The target is an HTH araC/xylS-type domain-containing protein from Roseateles.

Target sequence: MCKLAQELSLHPVYLARAFCSHFRCSPGDFARQHRLQRAAKLLAHSRLSLSEVALDCGFFDQPHLSRTFRARFGMTPGEYRVRAG

Starting antibody Fv, with heavy (HC) and light (LC) chains each numbered sequentially: VH: QVQLVQSGAEVKKPGSSVKVSCKASGGTLKRYSVGWVRQAPGQGLEWVGSVYVLYGTPNYARKFQGRVTITADKSSNIAYMELTSLRFEDTAVYYCARQVVQVFSPGGGPLQYGMDVWGQGTTVTVSS VL: QSALTQPPSASGSPGQSVTISCTGTYNDVGDLIFVSWYQQHAGKVPKLMIFEDDERPSGVPDRFSGSKSGNTASLTVSGLQAEDEADYYCSSSLDDGARYVFGGGTKLTVL

Folding the sequences together gives this model.
């Protein structure tokens, strides 16, 4: 999914519609499954603030991003960004 | 801290219209929706409609379709709700509220989280 | 008529738990998605207590919890306190985001 989205130059929110039409899943389910992957890419490849990353990836706010990200990756988004740079 | 400040109370006659403003301070409304919710005296919350600020795309509750116009000016951080052909039952407190969009597609509506920041409310009274 | 049905009232004694339900009642509503819960004290603006079915905004105590199964969502208030006395509303995005609806509200009384 990340490789395909990158090749198509599509924002993940718009890709969710195309993906869900093909695989018969709800847009919400797609967003939940892929928002962390999108966030990790933005953290590694952009200078967006953590608040901007949260909103661009479909998180409620930065704390929501941070706790969801930590639960999956074992570190905060800020820590991840330091290691990715 | 983002705050939403609404325009002041309005007293209107039946058949007239009202336009309520909602200005954000301490942050931008860009990349958010602004929802409008009303509450008649002693009644529950009723969604009127919303606008995704960046694209200016509105959605309206069917009950208000044809009488409501919701707009936003992303550069000034102000959203507006205009309700026309006012009736006595339109007497209510009208709230604006900010919503984060989780998933959005052009031509479809945005799936949204709950309304996290609310304006103070604008009382609209329709009386003769 | 709301597309979301809540009981009109609920009650509990201090320290107890109370659960408030929210059920889609419109034939073409489908499963509820991204359910939120709001608390409104008399004369005050609503406050978001739960988003995305079971997530809490910062500052909301963990004694407020949400859950959802299919077409029914629940708000559970544990360790009930006097200040929990308020009206509670569920909400959901419907029709792929074309609609946003509130339940009819539940008046919670602390006995």
């Amino acid at each position: 999914m990340c490789k395909l989205a990158q090749e198509l130059s599509l924002h993940p929110v718009y890709l969710a519609r195309a993906f869900c039409s093909h695989f018969r899943c709800s847009p919400g389910d797609f967003a939940r499954q892929h928002r962390l992957q999108r966030a990790a890419k933005l953290l590694a490849h952009s200078r967006l603030s953590l608040s901007e990353v949260a909103l661009d990836c479909g998180f409620f706010d930065q704390p929501h991003l941070s706790r969801t990200f930590r639960a999956r990756f074992g570190m905060t988004p800020g820590e991840y960004r330091v290691r990715a740079g | 801290q983002v705050q939403l400040v609404q325009s002041g109370a309005e007293v209107k006659k039946p058949g007239s219209s009202v336009k309520v403003s909602c200005k954000a301070s301490g942050g931008t409304l860009k990349r958010y929706s602004v929802g409008w919710v009303r509450q008649a005296p002693g009644q529950g919350l009723e969604w009127v409609g919303s606008v995704y600020v960046l694209y200016g795309t509105p959605n309206y509750a069917r009950k208000f379709q044809g009488r409501v116009t919701i707009t936003a000016d992303k550069s000034s951080n102000i959203a507006y709700m205009e309700l026309t052909s006012l009736r006595f039952e339109d007497t209510a407190v009208y709230y604006c509220a900010r919503q984060v969009v989780q998933v959005f597609s052009p031509g479809g509506g945005p799936l949204q989280y709950g309304m996290d920041v609310w304006g103070q409310g604008t009382t609209v009274t329709v009386s003769s | 008529q709301s597309a979301l049905t809540q009981p009109p009232s609920a009650s509990g004694s201090p320290g107890q738990s109370v659960t408030i339900s929210c059920t889609g009642t419109y034939n073409d509503v489908g499963d509820l998605i991204f359910v939120s819960w709001y608390q409104q004290h008399a004369g005050k603006v609503p406050k978001l207590m739960i988003f995305e079915d079971d997530e809490r905004p910062s500052g909301v105590p963990d004694r407020f919890s949400g859950s959802k199964s299919g077409n029914t969502a629940s708000l559970t208030v544990s360790g009930l306190q006097a200040e929990d006395e308020a009206d509670y509303y569920c909400s959901s995005s419907l029709d792929d985001g074309a609609r946003y609806v509130f339940g009819g509200g539940t008046k919670l009384t602390v006995l």

All structures and changes in binding described here are computed, not measured.

## Candidate 1

HC Y113->F / HC D116->S / LC S58->R is predicted to be deleterious. In CDR-H3, HC Y113 hydrogen-bonds to target R35 and the G58 backbone and packs against G58, F59, F60 and H64. HC D116 rests on target F60, while LC S58 only grazes target P63. Phenylalanine lacks tyrosine's hydrogen-bonding hydroxyl, a plausible cost, but the candidate cannot be placed reliably on the target.

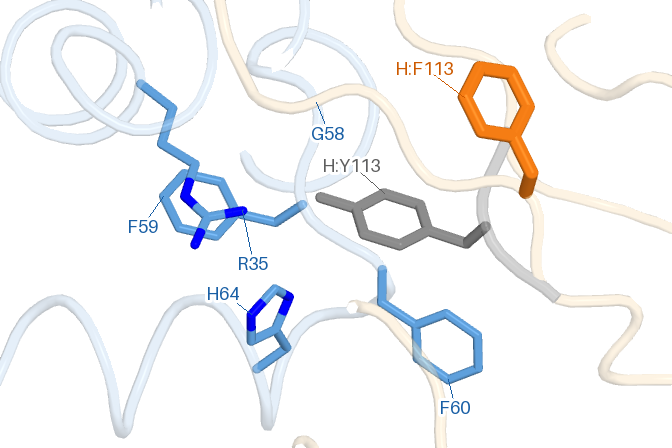
HC Y113->F overlaid near target R35, G58, F59, F60 and H64, with the old side chain gray, the new one orange and target residues blue. Throughout, dashed lines are the polar contacts of just the one model drawn; only those that persist from model to model count as bonds in the text.

## Candidate 2

With HC V100->W / LC F51->D / LC E52->L, the modelled interface deteriorates. HC V100 packs against target L55 and F60, framework residue LC F51 against F60 and H64, and LC E52 forms salt bridges with target R32 and R35. No dependable pose emerges. The replacements probably mismatch both surfaces, putting charge beside an aromatic ring and hydrocarbon beside arginines.

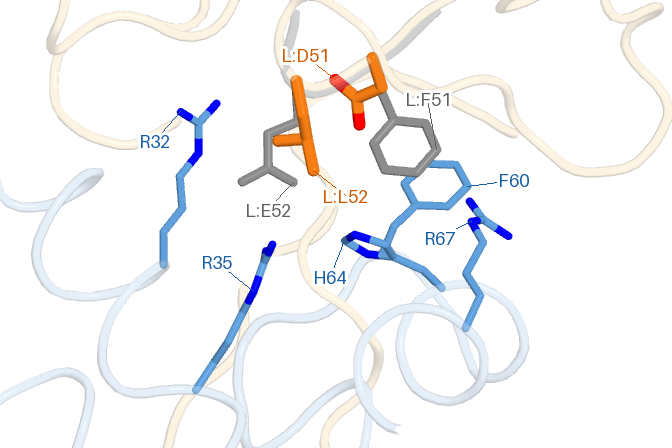
LC E52->L / LC F51->D overlaid near target R32, R35, F60, H64 and R67.

## Candidate 3

HC Y113->F / HC D116->N is inferior to the starting design by the score, and its placement is uncertain. The tyrosine hydroxyl is removed again, making lost hydrogen bonding near target R35 and G58 a shared suspect. However, both candidates also alter HC D116 beside target F60, so neither isolates the cause.

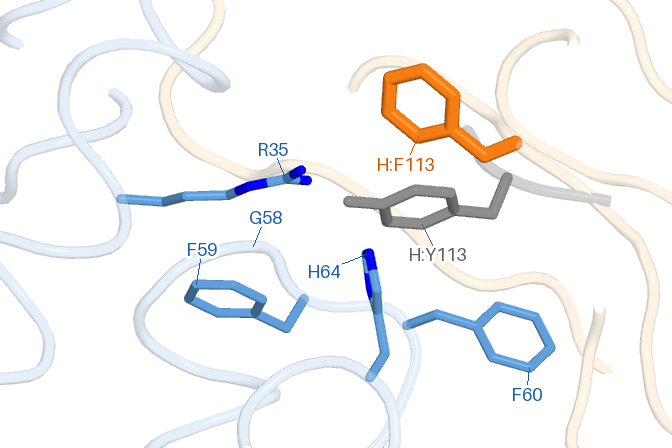
HC Y113->F overlaid near target R35, G58, F59, F60 and H64.

## Candidate 4

HC V103->I / HC S105->L / LC R99->E is predicted to be beneficial. The pose shifts, and HC L105 packs against target P27, where serine had no steady contact. HC 103 trades packing on target A31 for a light touch on V13, and HC Y113 loses its packing on target G58 and F59. LC 99 has no steady contact before or after. Leucine against a proline ring is a sensible nonpolar pairing, though its share of the gain is unknown. All three replacements carry forward into the best design so far.

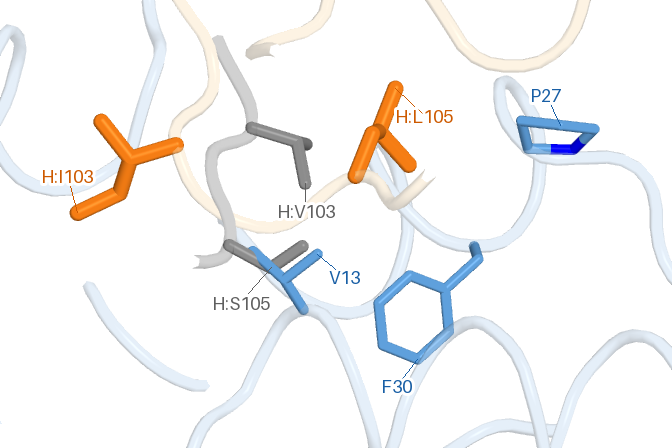
HC V103->I / HC S105->L overlaid near target V13, P27 and F30.

## Candidate 5

HC P106->F / HC L111->M / LC F51->H is predicted to bind much more weakly than the best design so far. HC P106 lies against target R17, HC L111 has no steady partner, and LC F51 packs on target F60 and H64. The new contacts are unresolved. Removing proline may loosen CDR-H3, and histidine offers target F60 a more polar ring.

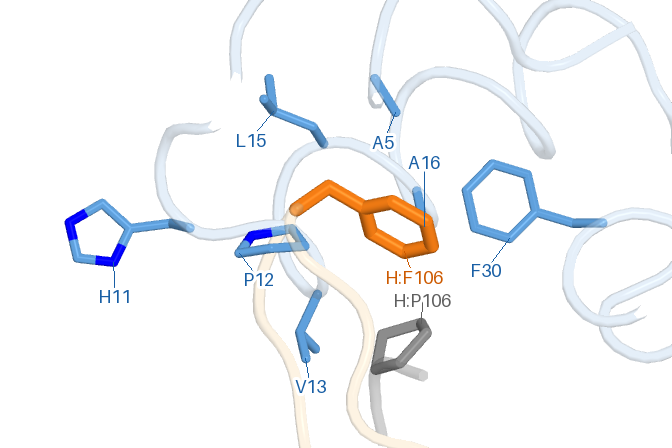
HC P106->F overlaid near target A5, H11, P12, V13, L15, A16 and F30.

## Candidate 6

HC Q102->T / HC Y113->T / LC F34->H is predicted to be harmful. HC Q102 packs on target G58, HC Y113 bonds to the G58 backbone and packs on F60, and LC F34 in CDR-L1 covers target A31 and R32. The short, branched threonines may fail to reach these partners, but the modelled pose is too uncertain to tell.

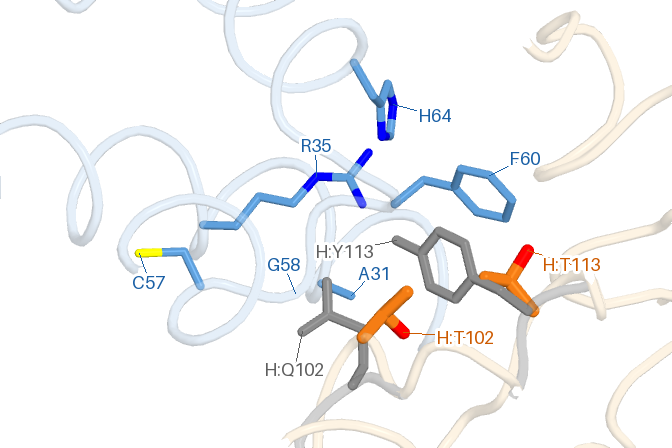
HC Q102->T / HC Y113->T near target A31, R35, C57, G58, F60 and H64.

## Candidate 7

The modelled interface deteriorates with HC L105->I / LC F34->R, and no clear binding position is found. Isoleucine changes the shape of the side chain that meets target P27. Arginine replaces the ring lying on target A31 and R32 with a positive charge, which target R32 and R35 could repel.

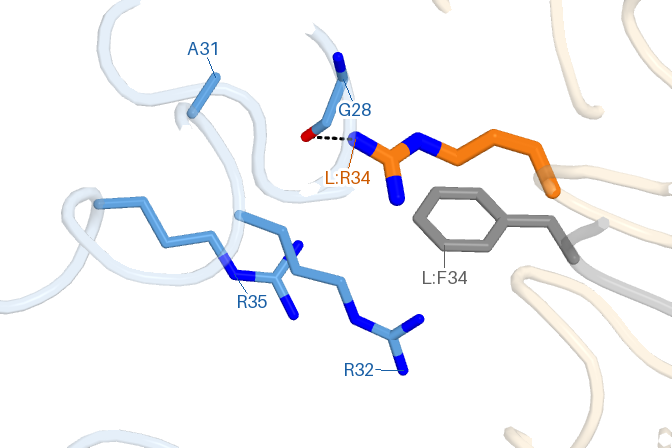
LC F34->R near target G28, A31, R32 and R35.

## Candidate 8

LC F34->W / LC F51->M / LC E55->L is far inferior by the score. It changes the rings that meet target A31 and R32 on one side and F60 and H64 on the other. It also removes the charge of LC E55, which pairs with target R67 while packing on H64. No trustworthy pose results, suggesting that hydrophobicity alone cannot stand in for shape and charge pairing here.

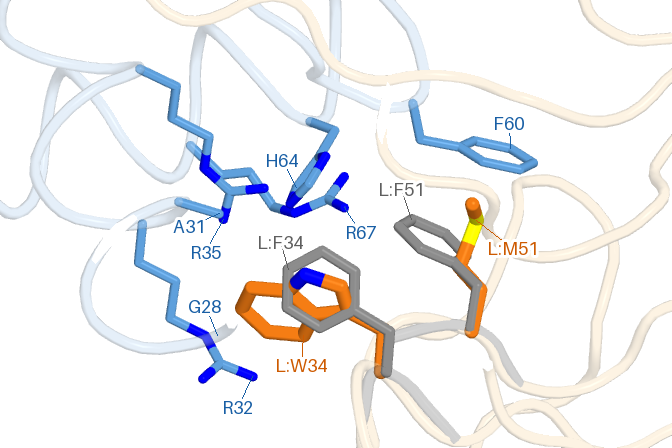
LC F34->W / LC F51->M overlaid near target G28, A31, R32, R35, F60, H64 and R67.

## Candidate 9

HC F104->E / LC D53->P / LC E55->D is predicted to be strongly deleterious. HC F104 packs against target H34 and R38, while LC D53 and LC E55 form salt bridges with target R32 and R67, respectively. The candidate gives up an aromatic surface, removes one acid and shortens another. Any of these could matter, and its contacts cannot be read reliably.

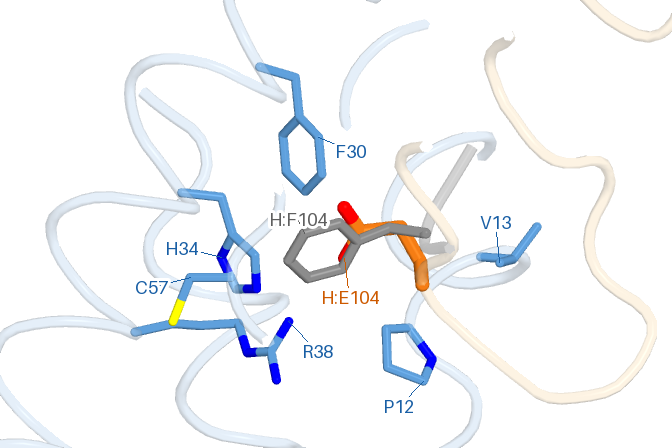
HC F104->E overlaid near target P12, V13, F30, H34, R38 and C57.

## Candidate 10

Binding is predicted to be much weaker with HC D116->Q / LC E52->Q / LC D53->T, and the pose is undetermined. HC D116 sits against target F60. In CDR-L2, LC E52 pairs with target R32 and R35, and LC D53 with R32. Glutamine and threonine can hydrogen-bond but cannot form salt bridges, so lost charge pairing is a likely contributor.

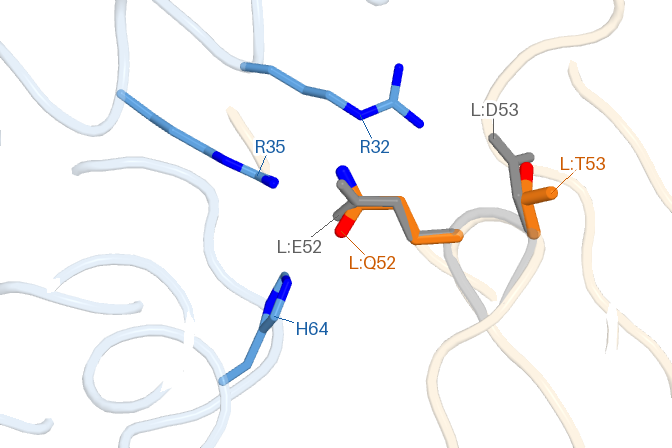
LC E52->Q / LC D53->T overlaid near target R32, R35 and H64.

## Candidate 11

HC R31->N / LC F34->M / LC F51->T is predicted to be very harmful. In CDR-H1, HC R31 forms salt bridges with target E52 and D56 and packs on L55 and D56. Asparagine has neither its charge nor its reach. The LC rings facing target A31, R32, F60 and H64 also disappear, and the model settles on no convincing arrangement.

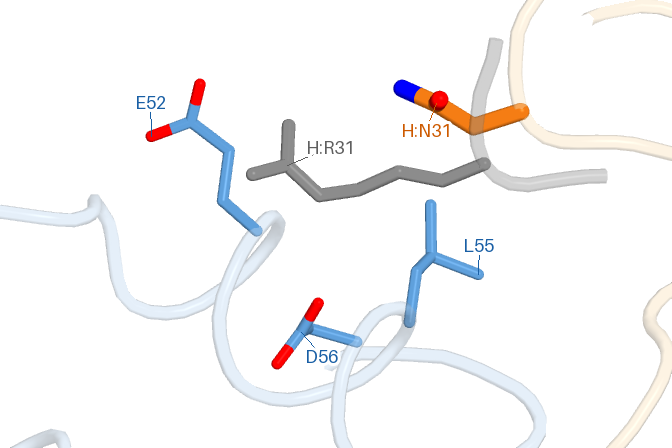
HC R31->N near target E52, L55 and D56.

## Candidate 12

HC G108->D / HC D116->L is predicted to bind more tightly. HC D108 packs on target P12, where glycine had no steady contact. HC L116 keeps the contact with target F60, and leucine plausibly suits that ring better than aspartate, serine, asparagine or glutamine. The pose also shifts: HC Q102 gains a hydrogen bond to the target A31 backbone, and LC F34 gains packing on target R35. Neither replacement is tested alone, and both join the best design so far.

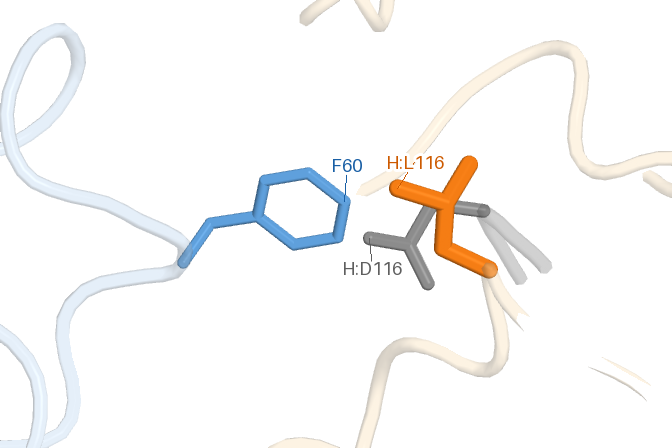
HC D116->L beside target F60.

## Candidate 13

HC P110->L / LC F51->L / LC D96->N is inferior by the score. LC L51 still packs on target F60 but loses H64, perhaps because leucine covers less than a ring does. LC 96 exchanges packing on target Y14 for a faint contact with H11, and HC 110 remains without a steady partner. Elsewhere, HC Q102 goes from hydrogen bonding with target R35 to packing on it, and HC Y113 loses a hydrogen bond to the target F60 backbone.

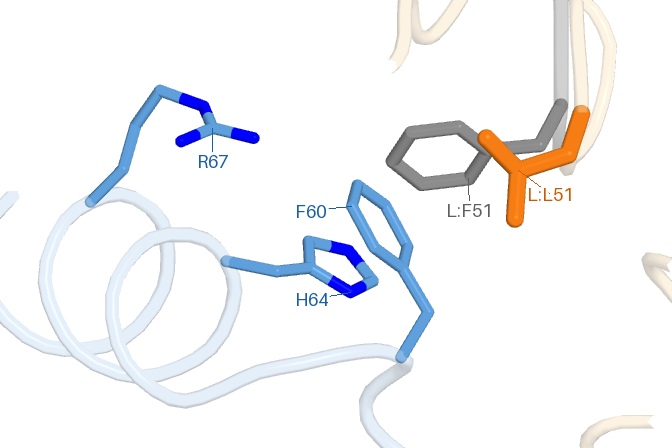
LC F51->L near target F60, H64 and R67.

## Candidate 14

With HC Q99->F / HC G109->P / HC Y113->N, the modelled interface improves. HC N113 keeps the hydrogen bond to the target G58 backbone and the packing on F60, though not the bond to the F60 backbone. An amide apparently can serve here without a ring. HC 99 has no steady contact either way, and HC P109 loses glycine's backbone hydrogen bond to target H11.

HC V100 gains packing on target L55 and G58, HC R31 shifts its packing from target D56 to E52, and HC Q102 loses its R35 hydrogen bond and G58 packing. These exchanges do not clearly explain the gain, although proline may stiffen the loop. The candidate becomes the best design so far.

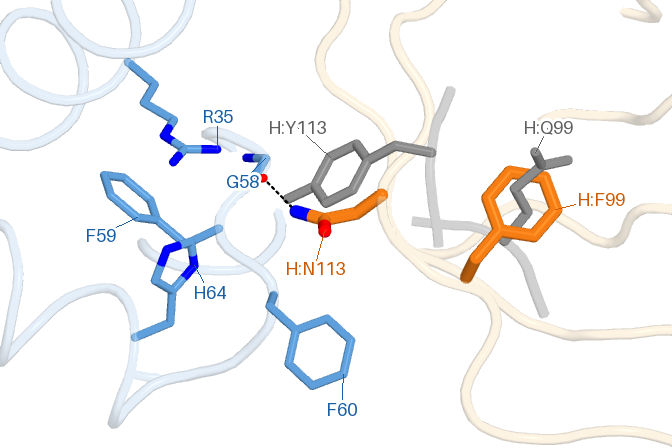
HC Y113->N / HC Q99->F near target R35, G58, F59, F60 and H64.

## Candidate 15

HC V101->L / LC I33->Y / LC D96->S is predicted to be highly deleterious. HC 101 still only brushes target L55 and G58, LC 33 still packs on target P27, and LC 96 loses a marginal contact with P27. HC Q102 moves its packing from target A31 to G58. Such modest changes do not account for so large a loss.

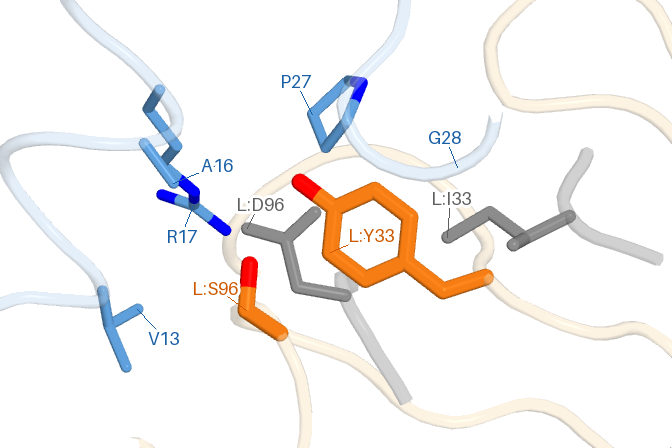
LC I33->Y / LC D96->S near target V13, A16, R17, P27 and G28.

## Candidate 16

HC L105->F / HC L116->T / LC P57->F is far inferior by the score and cannot be positioned with confidence. HC L105 by now has no steady contact, HC L116 packs on target F60, and LC P57 just grazes F60. Threonine offers that ring less nonpolar surface, while the added phenylalanines may crowd their surroundings.

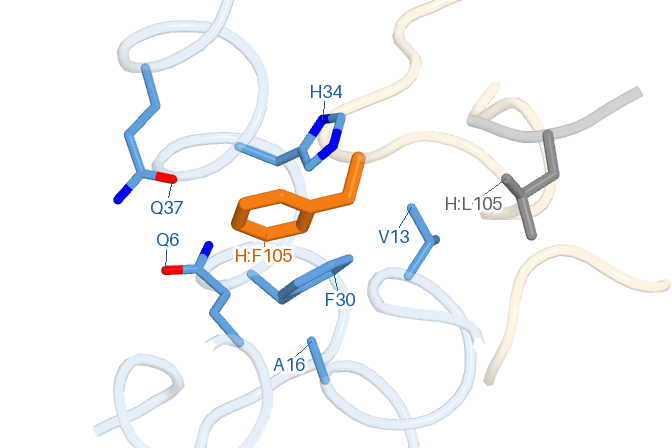
HC L105->F overlaid near target Q6, V13, A16, F30, H34 and Q37.

## Final design

Candidate 14 is the best overall, with a confidently modelled interface and much tighter predicted binding than the start. It carries HC Q99->F / HC V103->I / HC S105->L / HC G108->D / HC G109->P / HC Y113->N / HC D116->L / LC R99->E.

Final sequence: VH: QVQLVQSGAEVKKPGSSVKVSCKASGGTLKRYSVGWVRQAPGQGLEWVGSVYVLYGTPNYARKFQGRVTITADKSSNIAYMELTSLRFEDTAVYYCARFVVQIFLPGDPPLQNGMLVWGQGTTVTVSS VL: QSALTQPPSASGSPGQSVTISCTGTYNDVGDLIFVSWYQQHAGKVPKLMIFEDDERPSGVPDRFSGSKSGNTASLTVSGLQAEDEADYYCSSSLDDGAEYVFGGGTKLTVL

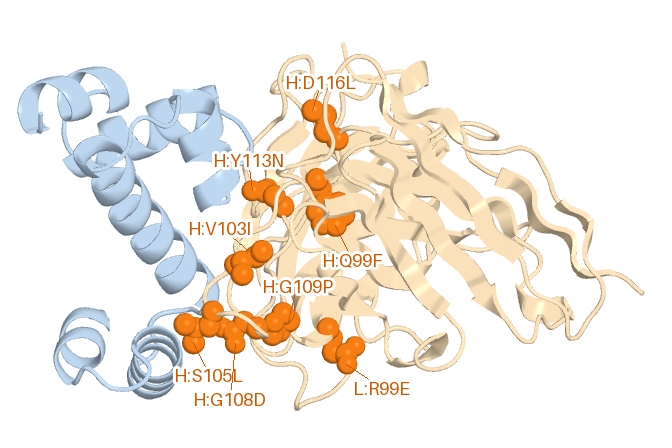
The whole final complex, with the target pale blue, the binder pale orange and side chains that differ from the start as orange spheres.

## What the target wants

The predictions favor nonpolar packing around target F60, supplied by LC L48, LC F51 and HC L116. Beside them, HC N113 provides a polar group for the target G58 backbone. HC Y32 and HC V100 cover target L55. Along the helix bearing target A31, the ring of LC F34 meets G28, A31 and R32, that of HC F104 meets F30, A31 and H34, and the amide of HC Q102 bonds to the A31 backbone.

They also favor complementary charge: acids at LC 52, 53 and 55 for target R32, R35 and R67, and arginine at HC 31 for target E52 and D56.

The changes to avoid are neutralizing those charges, replacing the phenylalanines at LC 34, LC 51 or HC 104, and putting a polar residue in place of HC L116. Every candidate that does so fares worse in the predictions, although each changes several positions, so individual effects remain inferred. All predicted gains come from candidates that remodel CDR-H3 while leaving the charged anchors and these rings in place.